# Design review of a minibinder against a DUF4157 domain-containing protein

The target was a DUF4157 domain-containing protein from Planctomycetota.

Target sequence: MHSRISQRAWTLWLLTWAAPWSLVGAMFGLLGLATGGGAQRTGRVLEFWGGVPAWILGKMPIAGGASAITLGHVVLARSRPLLDQTRSHEAIHVAQYELLGPFFIPAYLGYSLWLWCVGLDPYFDNPFEKEAYGVSETRAPHQH

Starting binder sequence: QLHSYISIFLGTMIFLHLLIVDLYLYADEVEEVEEEGGGEEAARRIRRLREGHERRVRAYAAAYLRHVAEQLAAA

Structure prediction before any mutation:
Amino acid sequence: MHSRISQRAWTLWLLTWAAPWSLVGAMFGLLGLATGGGAQRTGRVLEFWGGVPAWILGKMPIAGGASAITLGHVVLARSRPLLDQTRSHEAIHVAQYELLGPFFIPAYLGYSLWLWCVGLDPYFDNPFEKEAYGVSETRAPHQH
Amino acid sequence: QLHSYISIFLGTMIFLHLLIVDLYLYADEVEEVEEEGGGEEAARRIRRLREGHERRVRAYAAAYLRHVAEQLAAA
Repeated sequence: MHSRISQRAWTLWLLTWAAPWSLVGAMFGLLGLATGGGAQRTGRVLEFWGGVPAWILGKMPIAGGASAITLGHVVLARSRPLLDQTRSHEAIHVAQYELLGPFFIPAYLGYSLWLWCVGLDPYFDNPFEKEAYGVSETRAPHQH
Repeated sequence: QLHSYISIFLGTMIFLHLLIVDLYLYADEVEEVEEEGGGEEAARRIRRLREGHERRVRAYAAAYLRHVAEQLAAA
């Protein structure tokens, strides 16, 4: 009894702590549903694919467009297969939002701006993206 | 006027947050019932949970739409 109540309270805190960005994500997710997309829930994450947000993701200035983006506890993906392919990467971003809450995006953008100013890649050299790629690379080559 | 539009934005954020929290708590309660066992009793409890969730969502939506209408009339 008490451990389930404690887990609910902790989860409600995490949902609230990251809520400013989750709510932005939910607005786009609902737009996606209204324009032909789909949705599902995986744990405390709401996942959306398709619709207008999928078109926007395809236009983003990342090589070939973005496959998915995380906003708090919401993941928006271009398609269901791309959602499935990126789920573990985006789950790391969810954890980053759970740690930093509303401050994650300012921190991310601050790092990206600094990287750009020193001639590095604002996305691939960003510590938050390195962490997300590093976890997804656990099957990475070079094991000795 | 600016006051009314800010109030609509904040109301929309609150409404979305209530929907998300209610969905999570409802889903967690359903999972708990399923873990405790199956059968007709479990199905009946899940139906009651679903009906409660749906009733609350309708109430949230009604209150939100009323709030928006009041703010637009005041703008």

Every structure and binding verdict here is a prediction from a modelled interface, and none was measured.

1. Binding after His17Leu was predicted to be far worse than that of the parent sequence, here the starting design. His17, on the binder's first helix, had hydrogen bonded to target Thr16 and rested against both Thr16 and Leu23. With leucine, the binder could not be placed reliably on the target. Leucine offers a nonpolar surface but no side-chain hydrogen bond, so the site probably depended on the polar nitrogens of histidine, its flat ring, or both. His17 was kept.

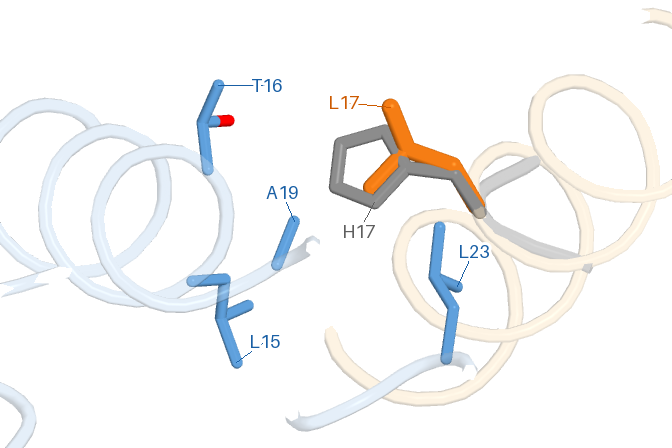
His17Leu is laid onto the parent's pose near target Leu15, Thr16, Ala19 and Leu23, with the old side chain in gray, the new one in orange and target residues in blue. Each close-up shows one of several predicted models, with close polar atoms joined by dashes; some don't hold up in repeat predictions, and the text doesn't count them.

2. With Leu16Tyr, binding to the target was expected to be far poorer. Binder Leu16, also on the first helix, had only grazed target Leu23, Met27 and Leu30, yet the variant had no dependable bound arrangement. A large ring ending in a hydroxyl may have fitted badly at the edge of this nonpolar patch. The swap was dropped.

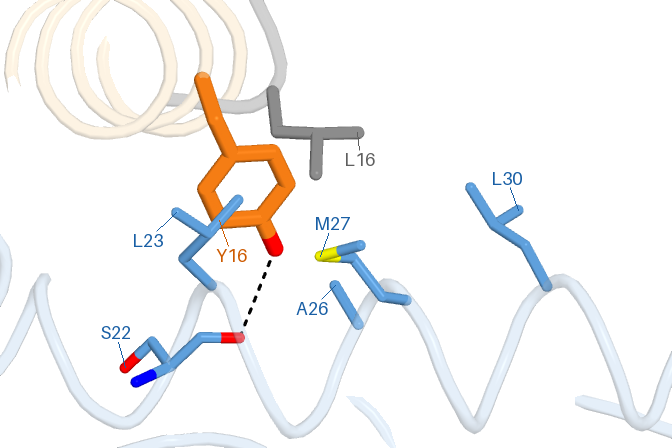
Leu16Tyr is shown with target Ser22, Leu23, Ala26, Met27 and Leu30.

3. Under Leu16Phe, the modelled interface became much weaker than that of the parent sequence. The light contact with target Leu23, Met27 and Leu30 again gave way to an uncertain placement. Phenylalanine is tyrosine without the hydroxyl, so that group alone could not account for the previous loss. The bulk or rigidity of the ring was the likelier shared problem, and Leu16 stayed.

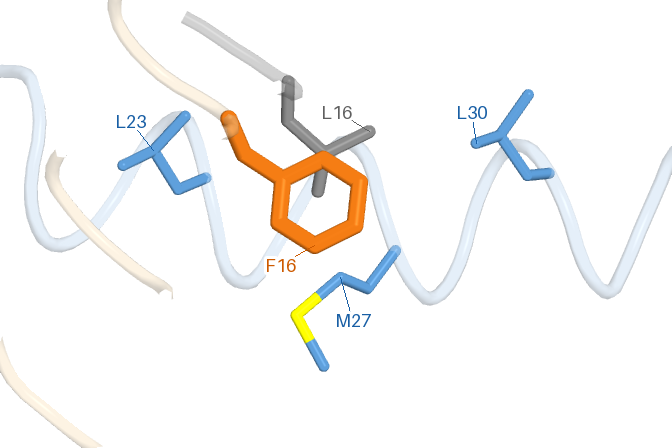
Leu16Phe is shown beside target Leu23, Met27 and Leu30.

4. The Asp28Tyr variant was set against the parent sequence, and its predicted binding was inferior. Binder Asp28, farther along the first helix, had formed salt bridges with target Arg4 and Arg8 and lain against Arg8. The variant gave no trustworthy complex. Tyrosine removed the negative charge and added bulk about one turn from binder Tyr24, and either change could have contributed. The swap was not retained.

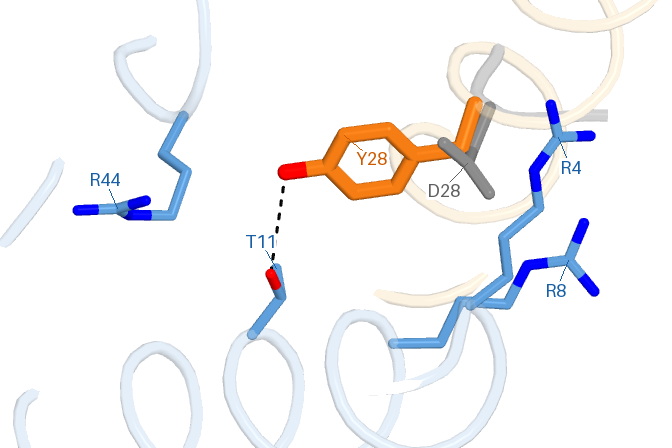
Asp28Tyr is shown with target Arg4, Arg8, Thr11 and Arg44.

5. For the Tyr24Glu variant, the computed verdict was that the swap destabilized binding. Binder Tyr24, in the middle of the first helix's contact face, had hydrogen bonded to target Thr11 and leaned on Thr11 and Leu15. No reliable bound position emerged with glutamate. Although target Arg41 and Arg44 were nearby, a charged side chain was presumably a poor replacement for the ring's nonpolar surface next to target Leu15. The parent sequence was unchanged.

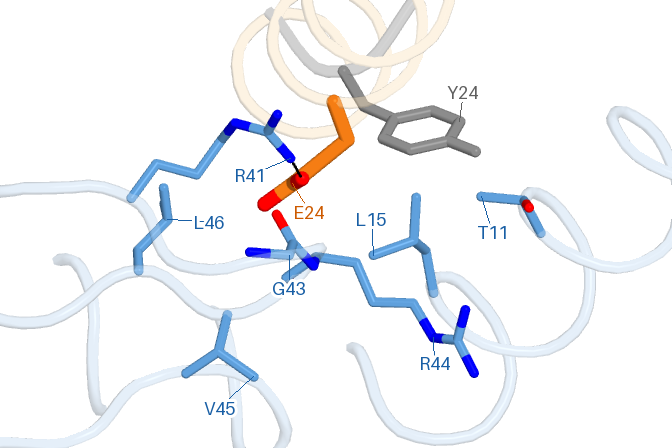
Tyr24Glu is shown among target Thr11, Leu15, Arg41, Arg44 and Leu46.

6. According to the prediction, Leu16Val made the binder worse at holding the target. Leucine had brushed target Leu23, Met27 and Leu30, while the valine variant could not be positioned with confidence, though the loss was smaller than with either ring. Valine is shorter, branches close to the backbone and is less favorable in a helix. Since both larger and smaller residues lost ground, leucine's particular shape or its support of the binder's fold may have mattered more than its faint contacts suggested. Leu16 was kept.

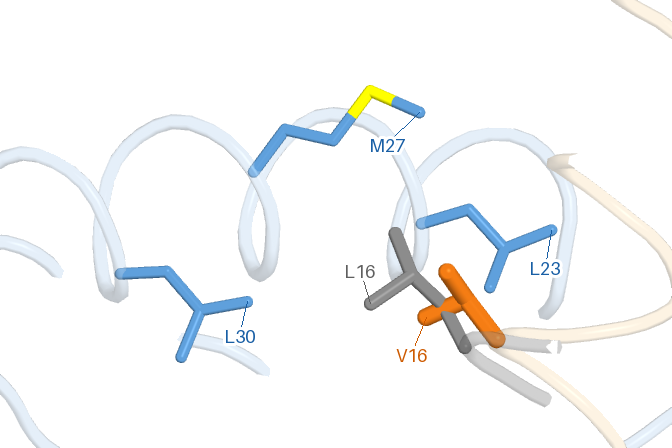
Leu16Val is shown next to target Leu23, Met27 and Leu30.

7. Binding after Glu29Lys was predicted to be better than that of the parent sequence. Binder position 29 lay on the first helix at the rim of the interface, and both glutamate and lysine made only glancing contact with target Arg8. The contacts did not explain the gain, and charge alone would have argued against lysine near an arginine. An effect within the binder's glutamate-rich helix was possible but unproven. Glu29Lys was carried forward into the new parent sequence.

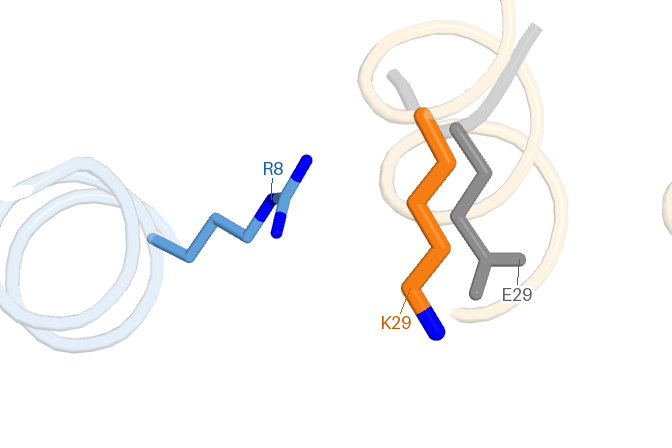
Glu29Lys is shown with target Arg8.

8. When Asp28Glu was made on the Lys29 parent sequence, binding was expected to be far poorer. Aspartate had paired with target Arg4 and Arg8, whereas glutamate left the binder without a credible placement. The swap preserved the charge and added just one methylene group, which suggested that side-chain length and geometry mattered in this setting. Asp28 stayed in the parent sequence.

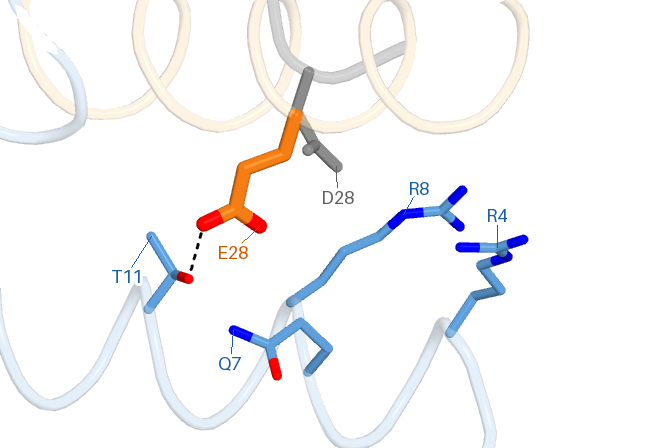
Asp28Glu is shown with target Arg4, Gln7, Arg8 and Thr11.

9. Under Ala27Asp, the interface was predicted to become weaker. Binder Ala27, on the first helix, had sat against target Arg41. Aspartate formed a salt bridge with that arginine, but binder Glu31, one turn away, lost its own bridge to it. The acids seemed to compete for the same partner, so the swap may have crowded negative charge together without adding attraction. It was discarded.

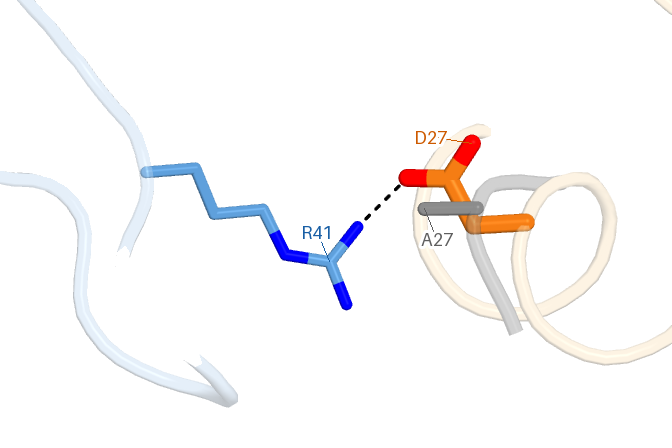
Ala27Asp is shown beside target Arg41.

10. Compared with the parent sequence, the Tyr24Ile variant was superior in predicted binding. Tyrosine had hydrogen bonded to target Thr11 and, in this parent, contacted Thr11, Leu15 and Arg44. Isoleucine gave up the hydrogen bond and nestled among target Leu15, Arg41, Arg44 and Leu46. Its neighbors adjusted too: binder His17 reached target Ala19, binder Val21 reached target Leu15, and binder Leu25 moved from target Leu12 to Thr11, while binder Asp28 lost its salt bridge to target Arg4. Together with the glutamate result, this suggested that position 24 mainly needed nonpolar contact with the target's leucines and the hydrocarbon stems of its arginines. Tyr24Ile joined Glu29Lys in the parent sequence.

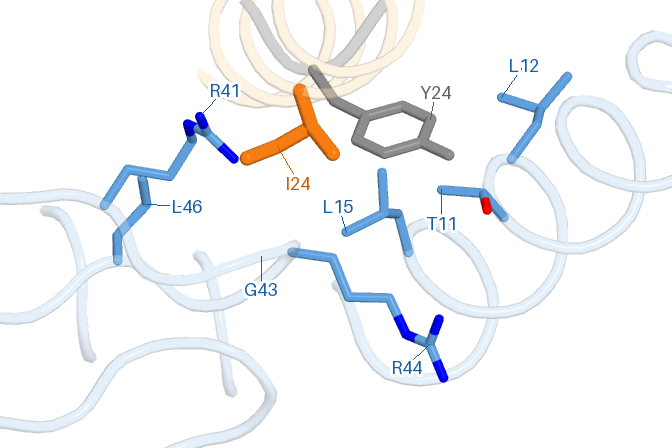
Tyr24Ile is shown among target Thr11, Leu12, Leu15, Arg41, Arg44 and Leu46.

11. The computed verdict on Leu25Arg was that it strongly destabilized binding. Binder Leu25 had lain against target Arg8 and Thr11, and the arginine variant yielded no convincing complex. The swap probably both disturbed a nonpolar contact and brought a positive charge up against target Arg8. Leu25 was retained.

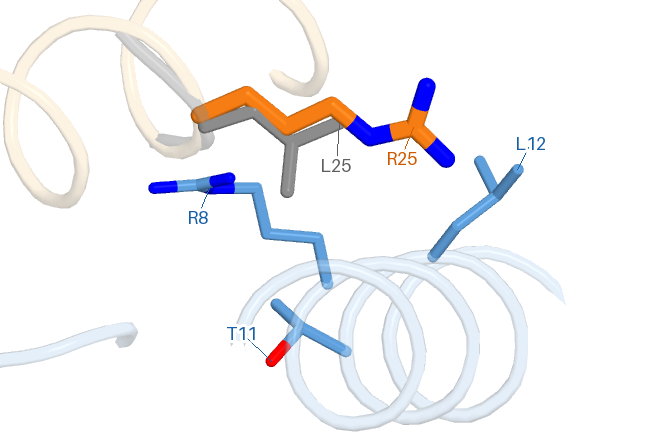
Leu25Arg is laid onto the parent's pose near target Arg8, Thr11 and Leu12.

12. The prediction was that Glu32Phe made the binder much worse at holding the target. Binder Glu32, toward the end of the first helix, had formed salt bridges with target Arg4 and Arg8 and rested along Arg4. With phenylalanine, the binding arrangement was unresolved. An aromatic ring can stack against arginine, but here it apparently could not replace the pairing of opposite charges. Glu32 stayed.

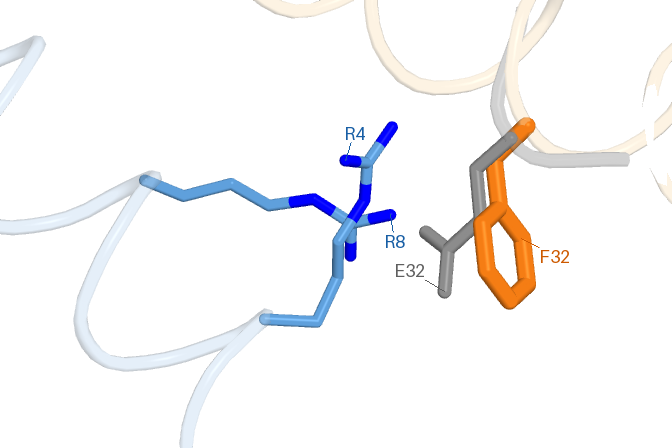
Glu32Phe is shown with target Arg4 and Arg8.

13. Predicted binding after Glu35Met was on par with that of the parent sequence. Binder Glu35, near the tip of the first helix, had formed a salt bridge with target Arg4, and methionine found no lasting partner on the target. Binder Asp28 also lost its bridge to target Arg8, while binder Leu16 settled against target Leu23. Either the new packing offset the losses or those bridges contributed little. With no clear gain, the swap was left out.

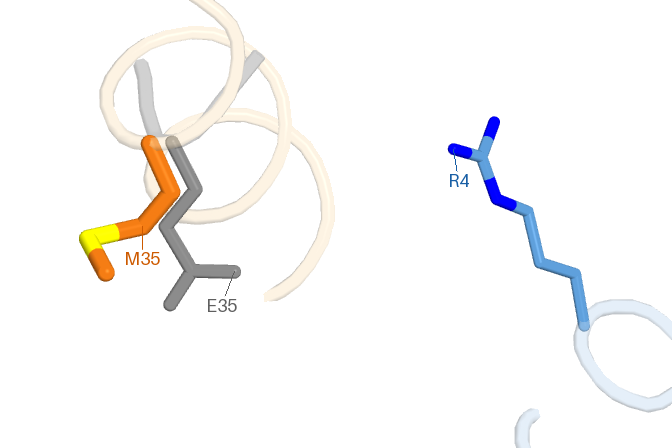
Glu35Met is shown with target Arg4.

14. When Asp28Glu was made on the parent sequence carrying Ile24 and Lys29, binding was expected to be better. Here aspartate had bridged only to target Arg8. Glutamate instead hydrogen bonded to target Thr11 and packed against it. Binder Glu36 also gained a salt bridge with target Arg4, and binder His17 lost its contact with target Ala19. The same swap had been strongly unfavorable in variant 8, and the two parents differed only by Tyr24Ile. A plausible reading was that removing the tyrosine had freed target Thr11, and the space around it, for the longer acid. Asp28Glu was carried forward.

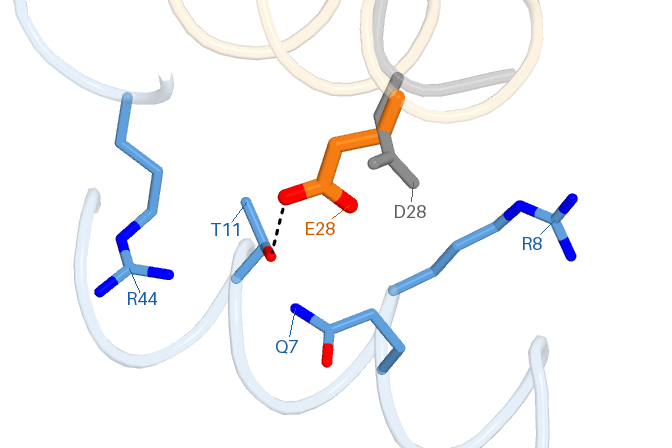
Asp28Glu is shown with target Gln7, Arg8, Thr11 and Arg44.

15. Under Ala27Phe, the modelled interface became neither clearly stronger nor weaker. Phenylalanine lay against target Arg41, as alanine had, and acquired no other partner. Binder position 27 appeared to have room for a ring without benefiting from it, which pointed to charge rather than size as the earlier difficulty with aspartate. Ala27 was kept.

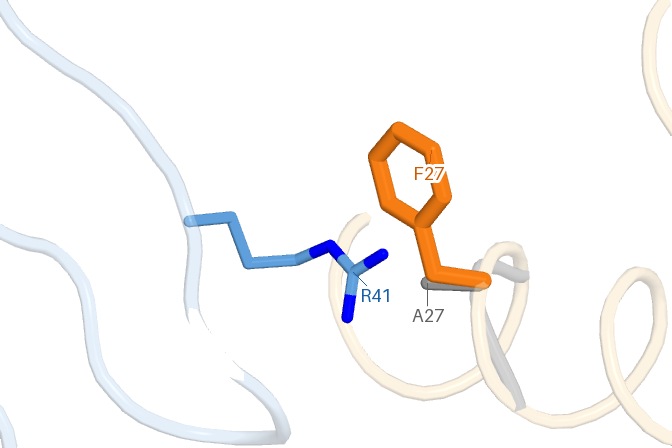
Ala27Phe is shown beside target Arg41.

16. The Ala62Glu variant was set against the parent sequence, and its predicted binding was essentially indistinguishable. Position 62 lay on the binder's second helix, where neither alanine nor glutamate made persistent contact with the target. The added charge was probably too remote to matter, and the swap was not adopted.

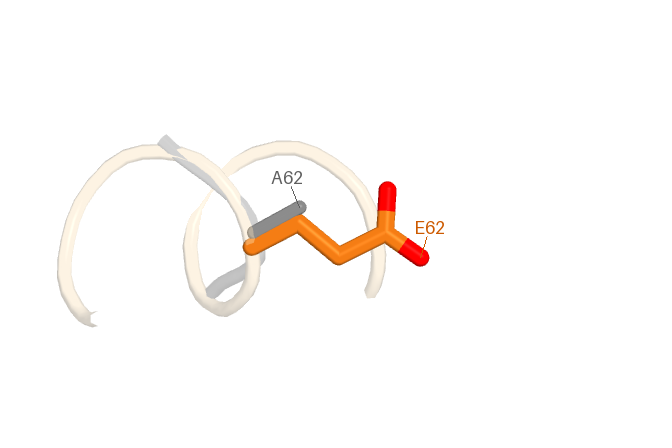
Ala62Glu is shown with no target residue close enough to be drawn.

The best design was variant 14, which combined Tyr24Ile, Asp28Glu and Glu29Lys. It was predicted to bind far better than the starting design, and its interface was modelled with confidence.

Final binder sequence: QLHSYISIFLGTMIFLHLLIVDLILYAEKVEEVEEEGGGEEAARRIRRLREGHERRVRAYAAAYLRHVAEQLAAA

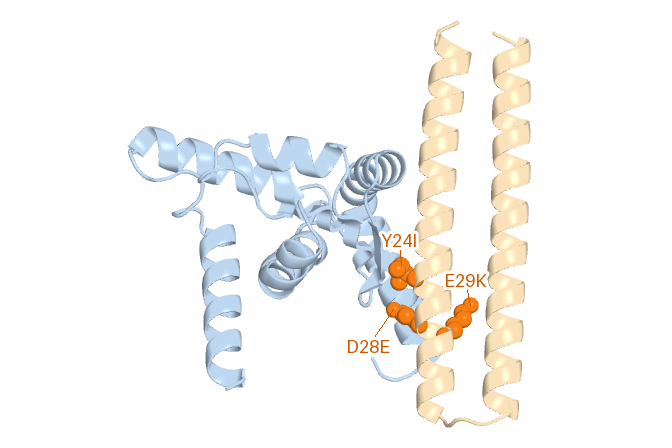
The whole final complex is shown with the target in pale blue, the binder in pale orange and the side chains that differ from the start as orange spheres.

The predictions favored a binder whose first helix met the target with a largely nonpolar stretch followed by an acidic one. In the nonpolar stretch, binder Met13 covered target Leu23 and Met27, binder Ile20 met target Leu46, and binder Val21 met target Leu12 and Leu15, although none of these binder positions was varied. Histidine was favored over leucine at binder position 17, where it hydrogen bonded to target Thr16. Aliphatic side chains did best at the surrounding binder positions: leucine at 16, isoleucine at 24 against target Leu15, Arg41 and Arg44, and leucine at 25 against target Arg8 and Thr11.

In the acidic stretch, the predictions favored binder Glu32 paired with target Arg4 and Arg8, accompanied by binder Glu31 at target Arg41 and binder Glu36 at target Arg4. Binder Glu28, hydrogen bonded to target Thr11, was favored alongside Ile24 but strongly disfavored alongside Tyr24, so those positions were best treated as a pair. Binder Lys29 helped when introduced, for reasons the contacts left open, and ended up against target Arg8 despite their like charges.

The changes to avoid, by these predictions, were an aromatic ring or valine at binder position 16, leucine at 17, glutamate at 24, arginine at 25, aspartate at 27 and phenylalanine at 32. Tyrosine at 28 was also unfavorable, though it was tried only with Tyr24 present. Phenylalanine at 27, methionine at 35 and glutamate at 62 were each tolerated without a predicted gain.